Mutating a minibinder against an RlpA-like protein

The target is the RlpA-like protein double-psi beta-barrel domain-containing protein from Allacma fusca.

Target sequence: MAGYQTLLVLSLCFMAGSQAAKCVYYGSPSETGEQTATGESFNPMGMTTAALPYLPFGTMLQVTNQRTGGSIVVRVNDRFGAPPSEDTLDLTYGAFGALANHDDGVFPCTYTIMN

Starting minibinder: QPGMKIYYRLEPVPPYYDENGELRYIIIVEVSDNPDDWEDSAEVVFKTEEQARAFAEENGVPFSDELYER

Predicted complex (target, then binder):
């Protein structure tokens, strides 16, 4: 009885195709150094993000603002200085601003790995 | 919040069909810390015209077919 029902549930989970997350931003000199965790020069206007380690550096993410449906592509090039509780993307100031008003501070997002 | 002043410029562009044959709507968002020098941009993609229109209107940019036919 339960085994076949379990397979159907797993299929529904895979059909979602995306991960729910919290999207926040960083990028003032007071919050980060001059270099990202990859050693590249930090560009607060660039389409990049800090992410948890299960997303390798160089991973391309399609990030969608769940409030508006707007979507951009960012590259993972940084890590958190302080560990977040759950799936969080710390977008650059420019990447965040492409999807939302900075006065919001945070928005619910989803992301999918592109490749 | 105190931080870098960043400027945004939005340009609606013609929609395109994605890899699944579904129509997608794009607004180009240019970003800069210098309004005289626009170096960075993102393609903000929406699944519906209504979403893209709402985004453009929220940012004070007209969204119509006329903008794409210039």

All structures and binding outcomes here are computed predictions, not measurements.

Round 1. What does I6L+Y8D+V44I do to the starting binder?

Result: It is predicted to be very harmful, leaving no reliable pose. Originally, binder Ile6 rests on target Met45 and Tyr93, binder Tyr8 on target Gly97 and His102, and binder Val44 on target Gly70, Ile72 and Ala98. Trading the tyrosine ring, which also hydrogen-bonds to His102, for a short, charged side chain is one plausible cause. The start remains the running best.

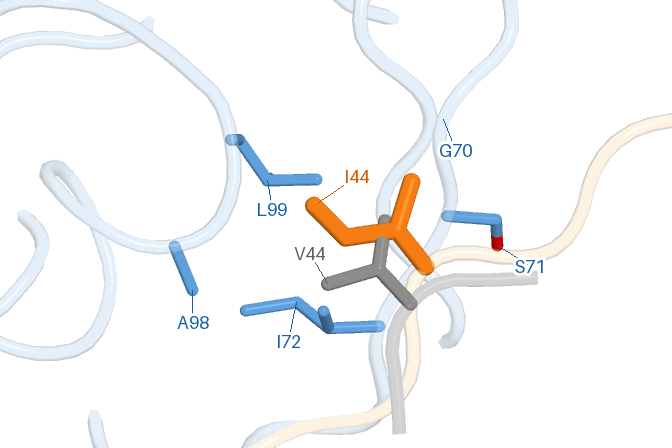
V44I overlaid on the earlier pose near target Gly70, Ile72 and Ala98, with the old side chain gray, the new one orange and target residues blue. These views use one predicted model apiece and draw its polar contacts as dashes; only those that persist from model to model count as bonds in the text.

Round 2. How does I6L+E30N+V45T fare?

Result: This variant is predicted to bind more weakly. Binder Leu6 keeps the isoleucine's partners and adds target Pro29, while position 30 makes no lasting contact either way. Binder Thr45, like the valine, hydrogen-bonds to target Ser71 backbone to backbone. These contacts do not explain the decline.

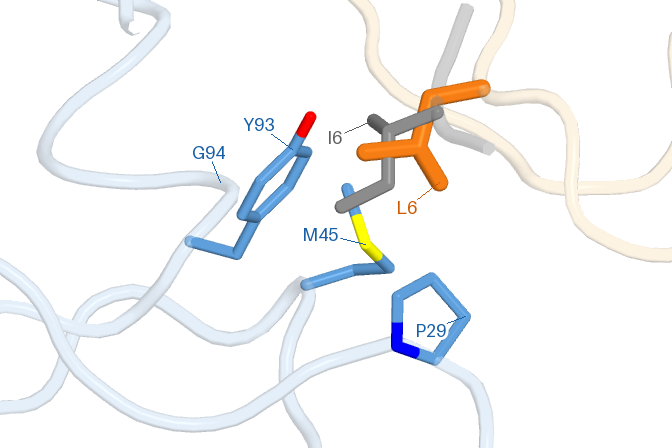
I6L beside target Pro29, Met45 and Tyr93.

Round 3. What follows from D40L+E43F+V45Y, all in the binder's fourth strand?

Result: The set is predicted to be strongly deleterious, with no dependable pose. Leucine cannot make the side-chain hydrogen bond that binder Asp40 offers target Asn43. The new rings may also fit poorly near target Ser71, which binder Glu43 only grazed.

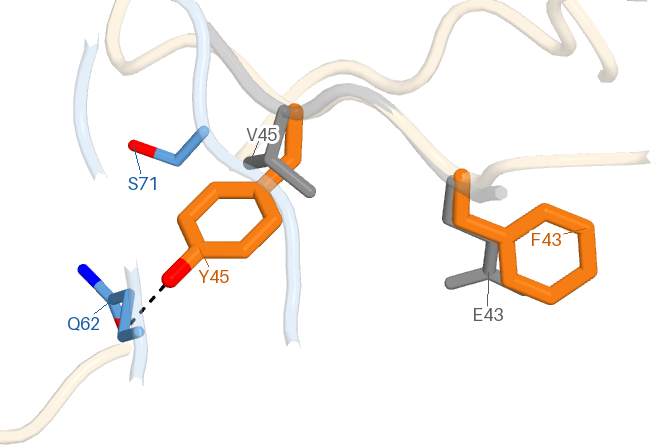
V45Y and E43F with target Gln62 and Ser71.

Round 4. What about Y8H+D40N+V45T?

Result: Weaker binding is predicted. Binder Asn40 still bonds to target Asn43, and binder Thr45 to target Ser71. Binder His8, however, hardly reaches target Gly97 and His102, so the smaller ring may be costly, although V45T also appeared in round 2's decline.

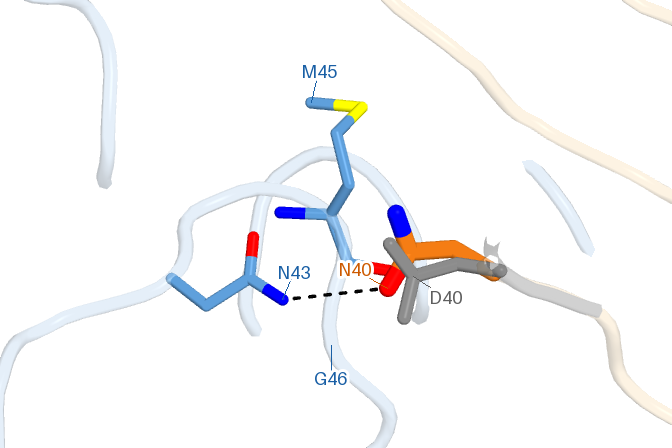
D40N near target Asn43 and Met45.

Round 5. How does the binder respond to I6F+D40P+E43V?

Result: It is predicted to bind much more weakly, in a shifted pose. Binder Phe6 gains target Gly94 and His102, and position 43 stays marginal. Binder Pro40 gives up both the bond to target Asn43 and the packing on target Met45, which may outweigh the ring's added reach.

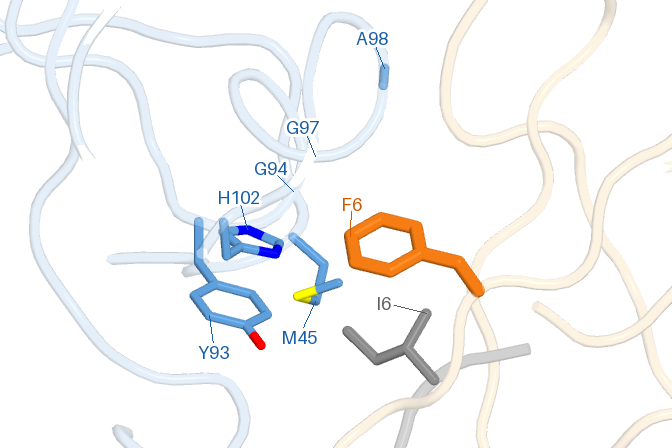
I6F, with the old binder overlaid on the new pose, near target Met45, Tyr93 and His102.

Round 6. What is the effect of Q1K+A42R+Q51N?

Result: These mutations are predicted to be very harmful, and no trustworthy pose emerges. Binder Gln1 and Gln51 only brushed the target, whereas binder Ala42 sat against target Met47. A long, charged arginine probably suits that greasy spot poorly.

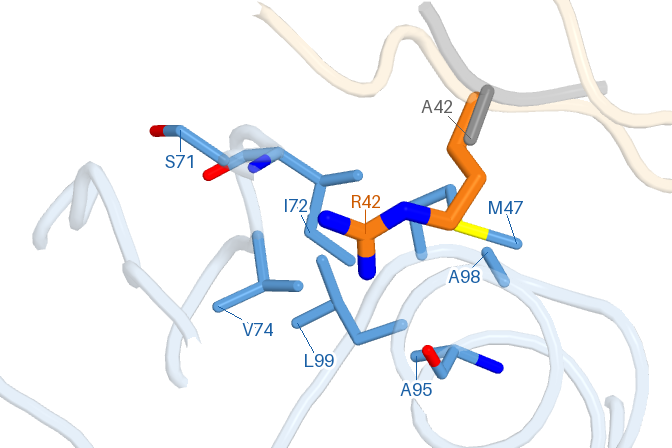
A42R overlaid on the earlier pose near target Met47, Ile72 and Ala98.

Round 7. Where does Y8D+V44I+F46H lead?

Result: Far weaker binding is predicted, again without a reliable pose. Binder Phe46 lay on target Gly69 and Gly70, which a more polar histidine may cover less well. Round 1 also contained Y8D+V44I, casting suspicion on that pair without separating its members.

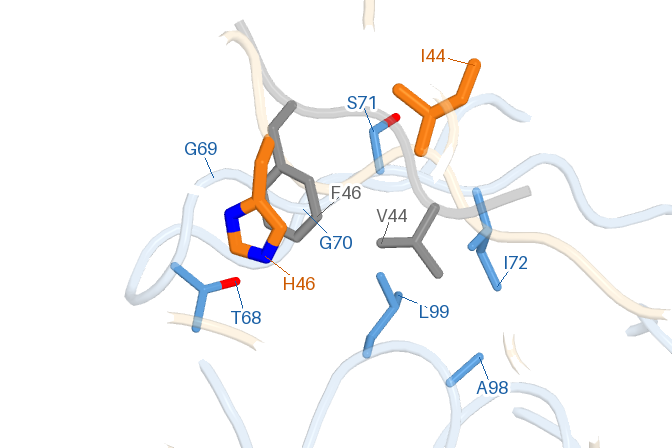
V44I and F46H overlaid on the earlier pose near target Gly69, Gly70 and Ile72.

Round 8. What happens with G3L+M4G+Y8F?

Result: The combination is predicted to be highly beneficial and becomes the running best. Binder Phe8 loses the hydrogen bond to target His102 but still packs on it and Gly97, and now on target Tyr93 and Gly94 too. Glycines leave a helix surface open, which may favor a flat, nonpolar ring. Binder Leu3 picks up target Pro44, as position 4 lets go of that residue and Met45. No mutation can take sole credit.

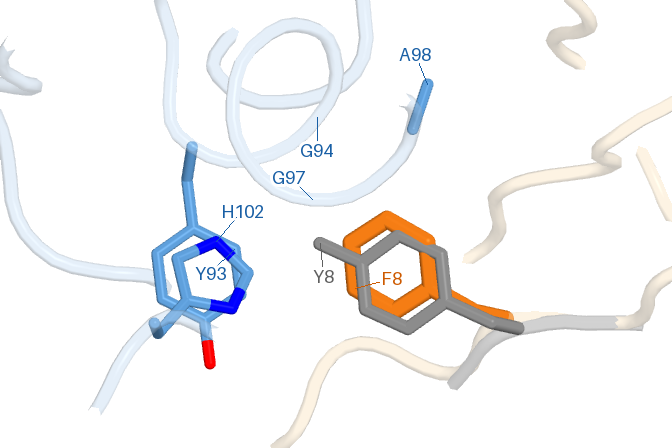
Y8F beside target Tyr93, Gly94, Gly97 and His102.

Round 9. With those mutations kept, what does K5V+P14Q+V61I do?

Result: It is predicted to be helpful and is carried forward as the running best. None of these binder positions holds a steady target contact before or after, but binder Phe46 gains target Thr68. The benefit may be indirect, perhaps through the binder's own fold.

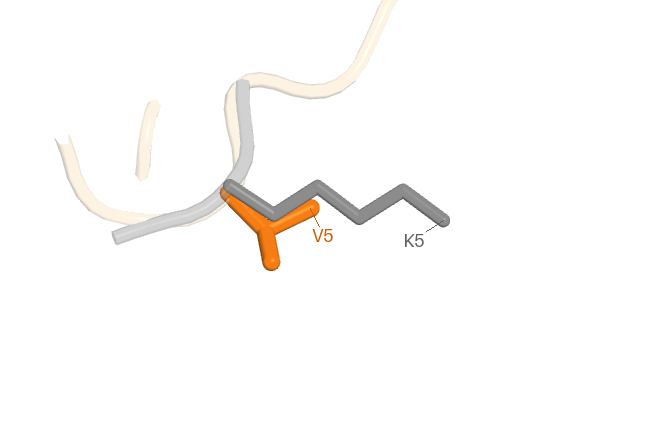
K5V, with no target residue close enough to draw.

Round 10. How does V44S+F46I+F55E compare with the running best?

Result: It is predicted to bind far more weakly, with no credible pose. Serine offers less nonpolar surface to target Ile72 and Ala98 than binder Val44 did, and isoleucine lacks the flat face binder Phe46 presented to target Thr68, Gly69 and Gly70. Binder Glu55 adds charge where phenylalanine skimmed target Ala98 and Leu99. Any of these could contribute.

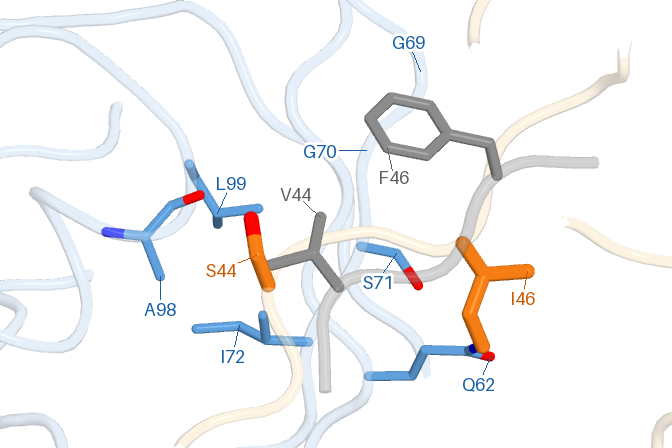
V44S and F46I overlaid on the earlier pose near target Gly69, Gly70 and Ile72.

Round 11. What comes of I6R+V31W+A42V?

Result: A strongly deleterious effect is predicted, and the pose is unresolved. Binder Ile6 and Val31 both rested on target Met45, and binder Ala42 on target Met47. Every replacement is larger and one is charged, so crowding around these methionines is plausible.

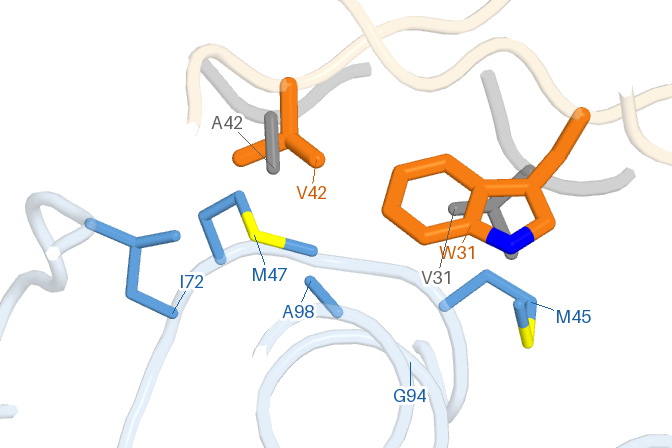
V31W and A42V with target Met45 and Met47.

Round 12. And L3F+V45A+F55W?

Result: The trio is predicted to be harmful. Binder Phe3 loses the leucine's hold on target Ser28, Pro29 and Pro44. Yet binder Ala45 keeps and extends the backbone bonding to target Ser71, and binder Trp55 settles on target Thr68 and Leu99. Such mixed changes leave the cause unclear.

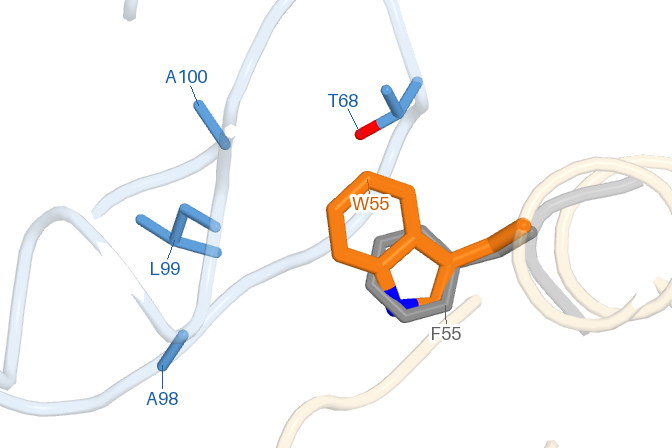
F55W near target Thr68 and Leu99.

Round 13. What does L3W+V29F+F55W do?

Result: Much weaker binding is predicted, with no dependable pose. All three side chains grow. Trp55 was accommodated in round 12's pose, so the trouble may lie with tryptophan replacing binder Leu3, or with a ring where binder Val29 met target Ala98.

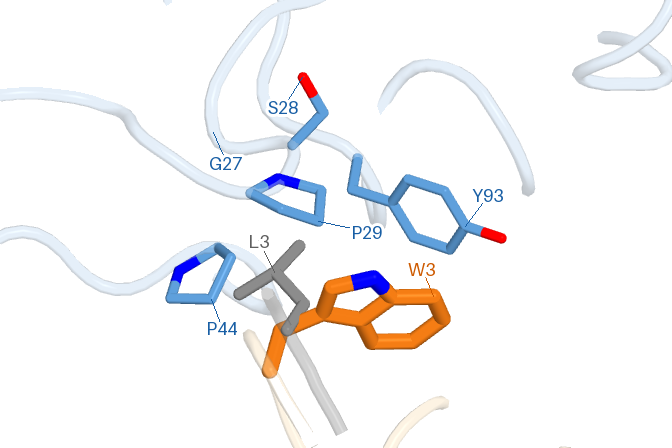
L3W overlaid on the earlier pose near target Ser28, Pro29 and Pro44.

Round 14. How does L3D+F8Y+V29S fare?

Result: It is predicted to be very harmful. Binder Tyr8 hydrogen-bonds to the backbone of target Tyr93 and Gly94, where phenylalanine packed. Binder Asp3 only grazes the target, binder Ser29 nearly loses target Ala98, and binder Val44 loses target Gly70. Polar bonds apparently do not repay the lost nonpolar packing.

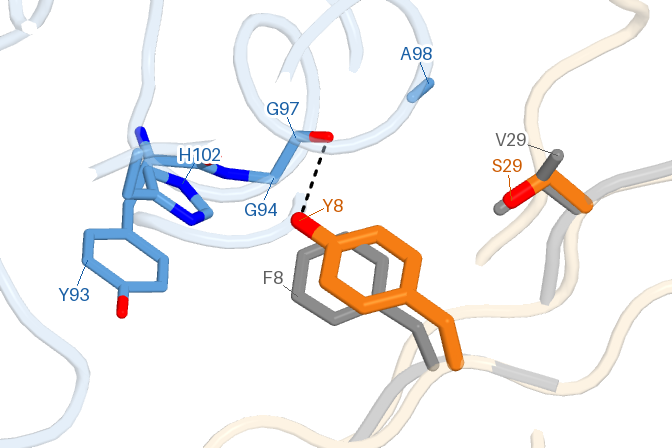
F8Y and V29S near target Tyr93, Gly94 and Ala98.

Round 15. What is the outcome of L3A+D40E+F55G?

Result: The change is predicted to be roughly neutral, and the running best stands. Binder Glu40 preserves the bond to target Asn43 and the packing on target Met45. Binder Ala3 and Gly55 make no lasting contact, and binder Phe46 releases target Thr68. Those contacts seem dispensable, unless the glutamate compensates.

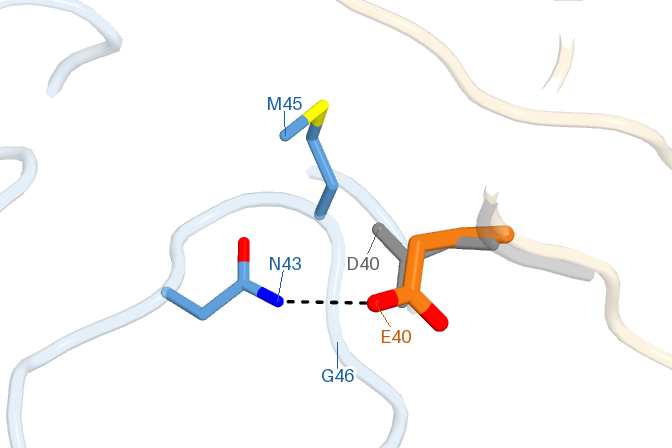
D40E beside target Asn43 and Met45.

Round 16. What about I6Y+F8I+F46S?

Result: The variant is predicted to bind far more weakly and has no reliable pose. It removes the rings of binder Phe8 and Phe46, both of which covered target glycines. It also puts a bulkier residue where binder Ile6 met target Pro44, Met45 and Tyr93. Either change could spoil the fit.

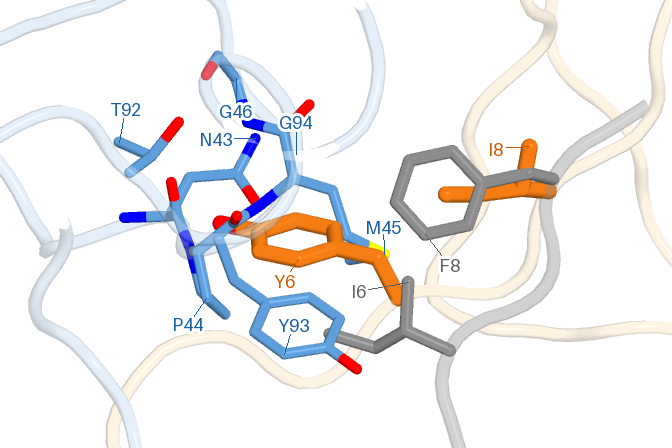
I6Y and F8I overlaid on the earlier pose near target Pro44, Met45 and Tyr93.

Round 17. What follows from I6Y+F8L+V44F?

Result: These mutations are predicted to be strongly deleterious, leaving the pose uncertain. Leucine may not match binder Phe8 against the target helix, and a ring at binder position 44 may crowd target Ile72 and Ala98. I6Y, shared with round 16, is also suspect.

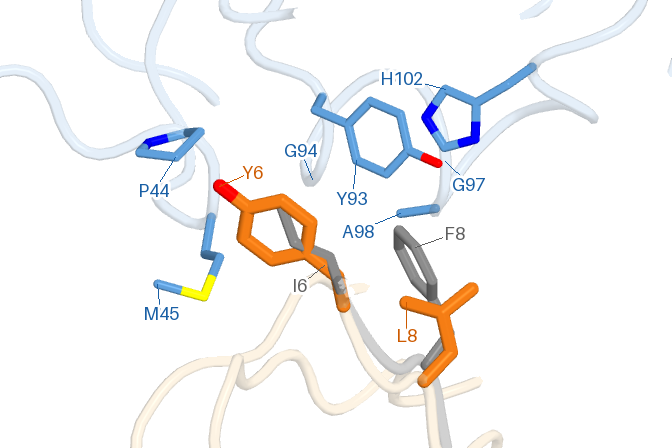
F8L and I6Y overlaid on the earlier pose near target Met45, Tyr93 and His102.

The best design overall comes from round 9 and carries G3L+M4G+Y8F and K5V+P14Q+V61I. Its modelled interface is confident, and it is predicted to bind much more tightly than the start.

Final minibinder: QPLGVIYFRLEPVQPYYDENGELRYIIIVEVSDNPDDWEDSAEVVFKTEEQARAFAEENGIPFSDELYER

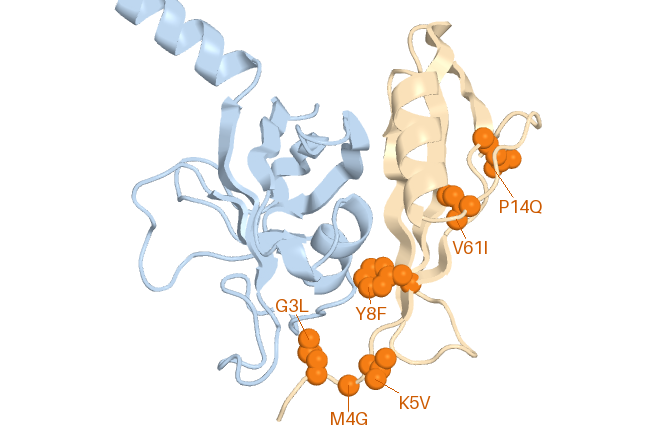
The final complex, with the target pale blue, the binder pale orange and side chains that differ from the start as orange spheres.

Because mutations always came in groups, preferences at single positions are inferences. The predictions favor a largely nonpolar binder face with flat rings over the target's glycines: Phe8 on the helix from Tyr93 to His102, and Phe46 on Gly69 and Gly70. Between these patches they favor compact side chains, with binder Ile6 and Val31 on target Met45, binder Ala42 on target Met47, and binder Val29 and Val44 on target Ala98, the latter also meeting Ile72.

The favored polar links are the backbone pairing of binder Val45 with target Ser71 and an acidic residue at binder position 40, aspartate or glutamate, bonding to target Asn43. Binder positions 3 and 55 appear able to shrink. The predictions argue against adding bulk or charge at the compact positions, making them polar, or replacing the rings at 8 and 46, and they show that extra contacts alone need not improve a design.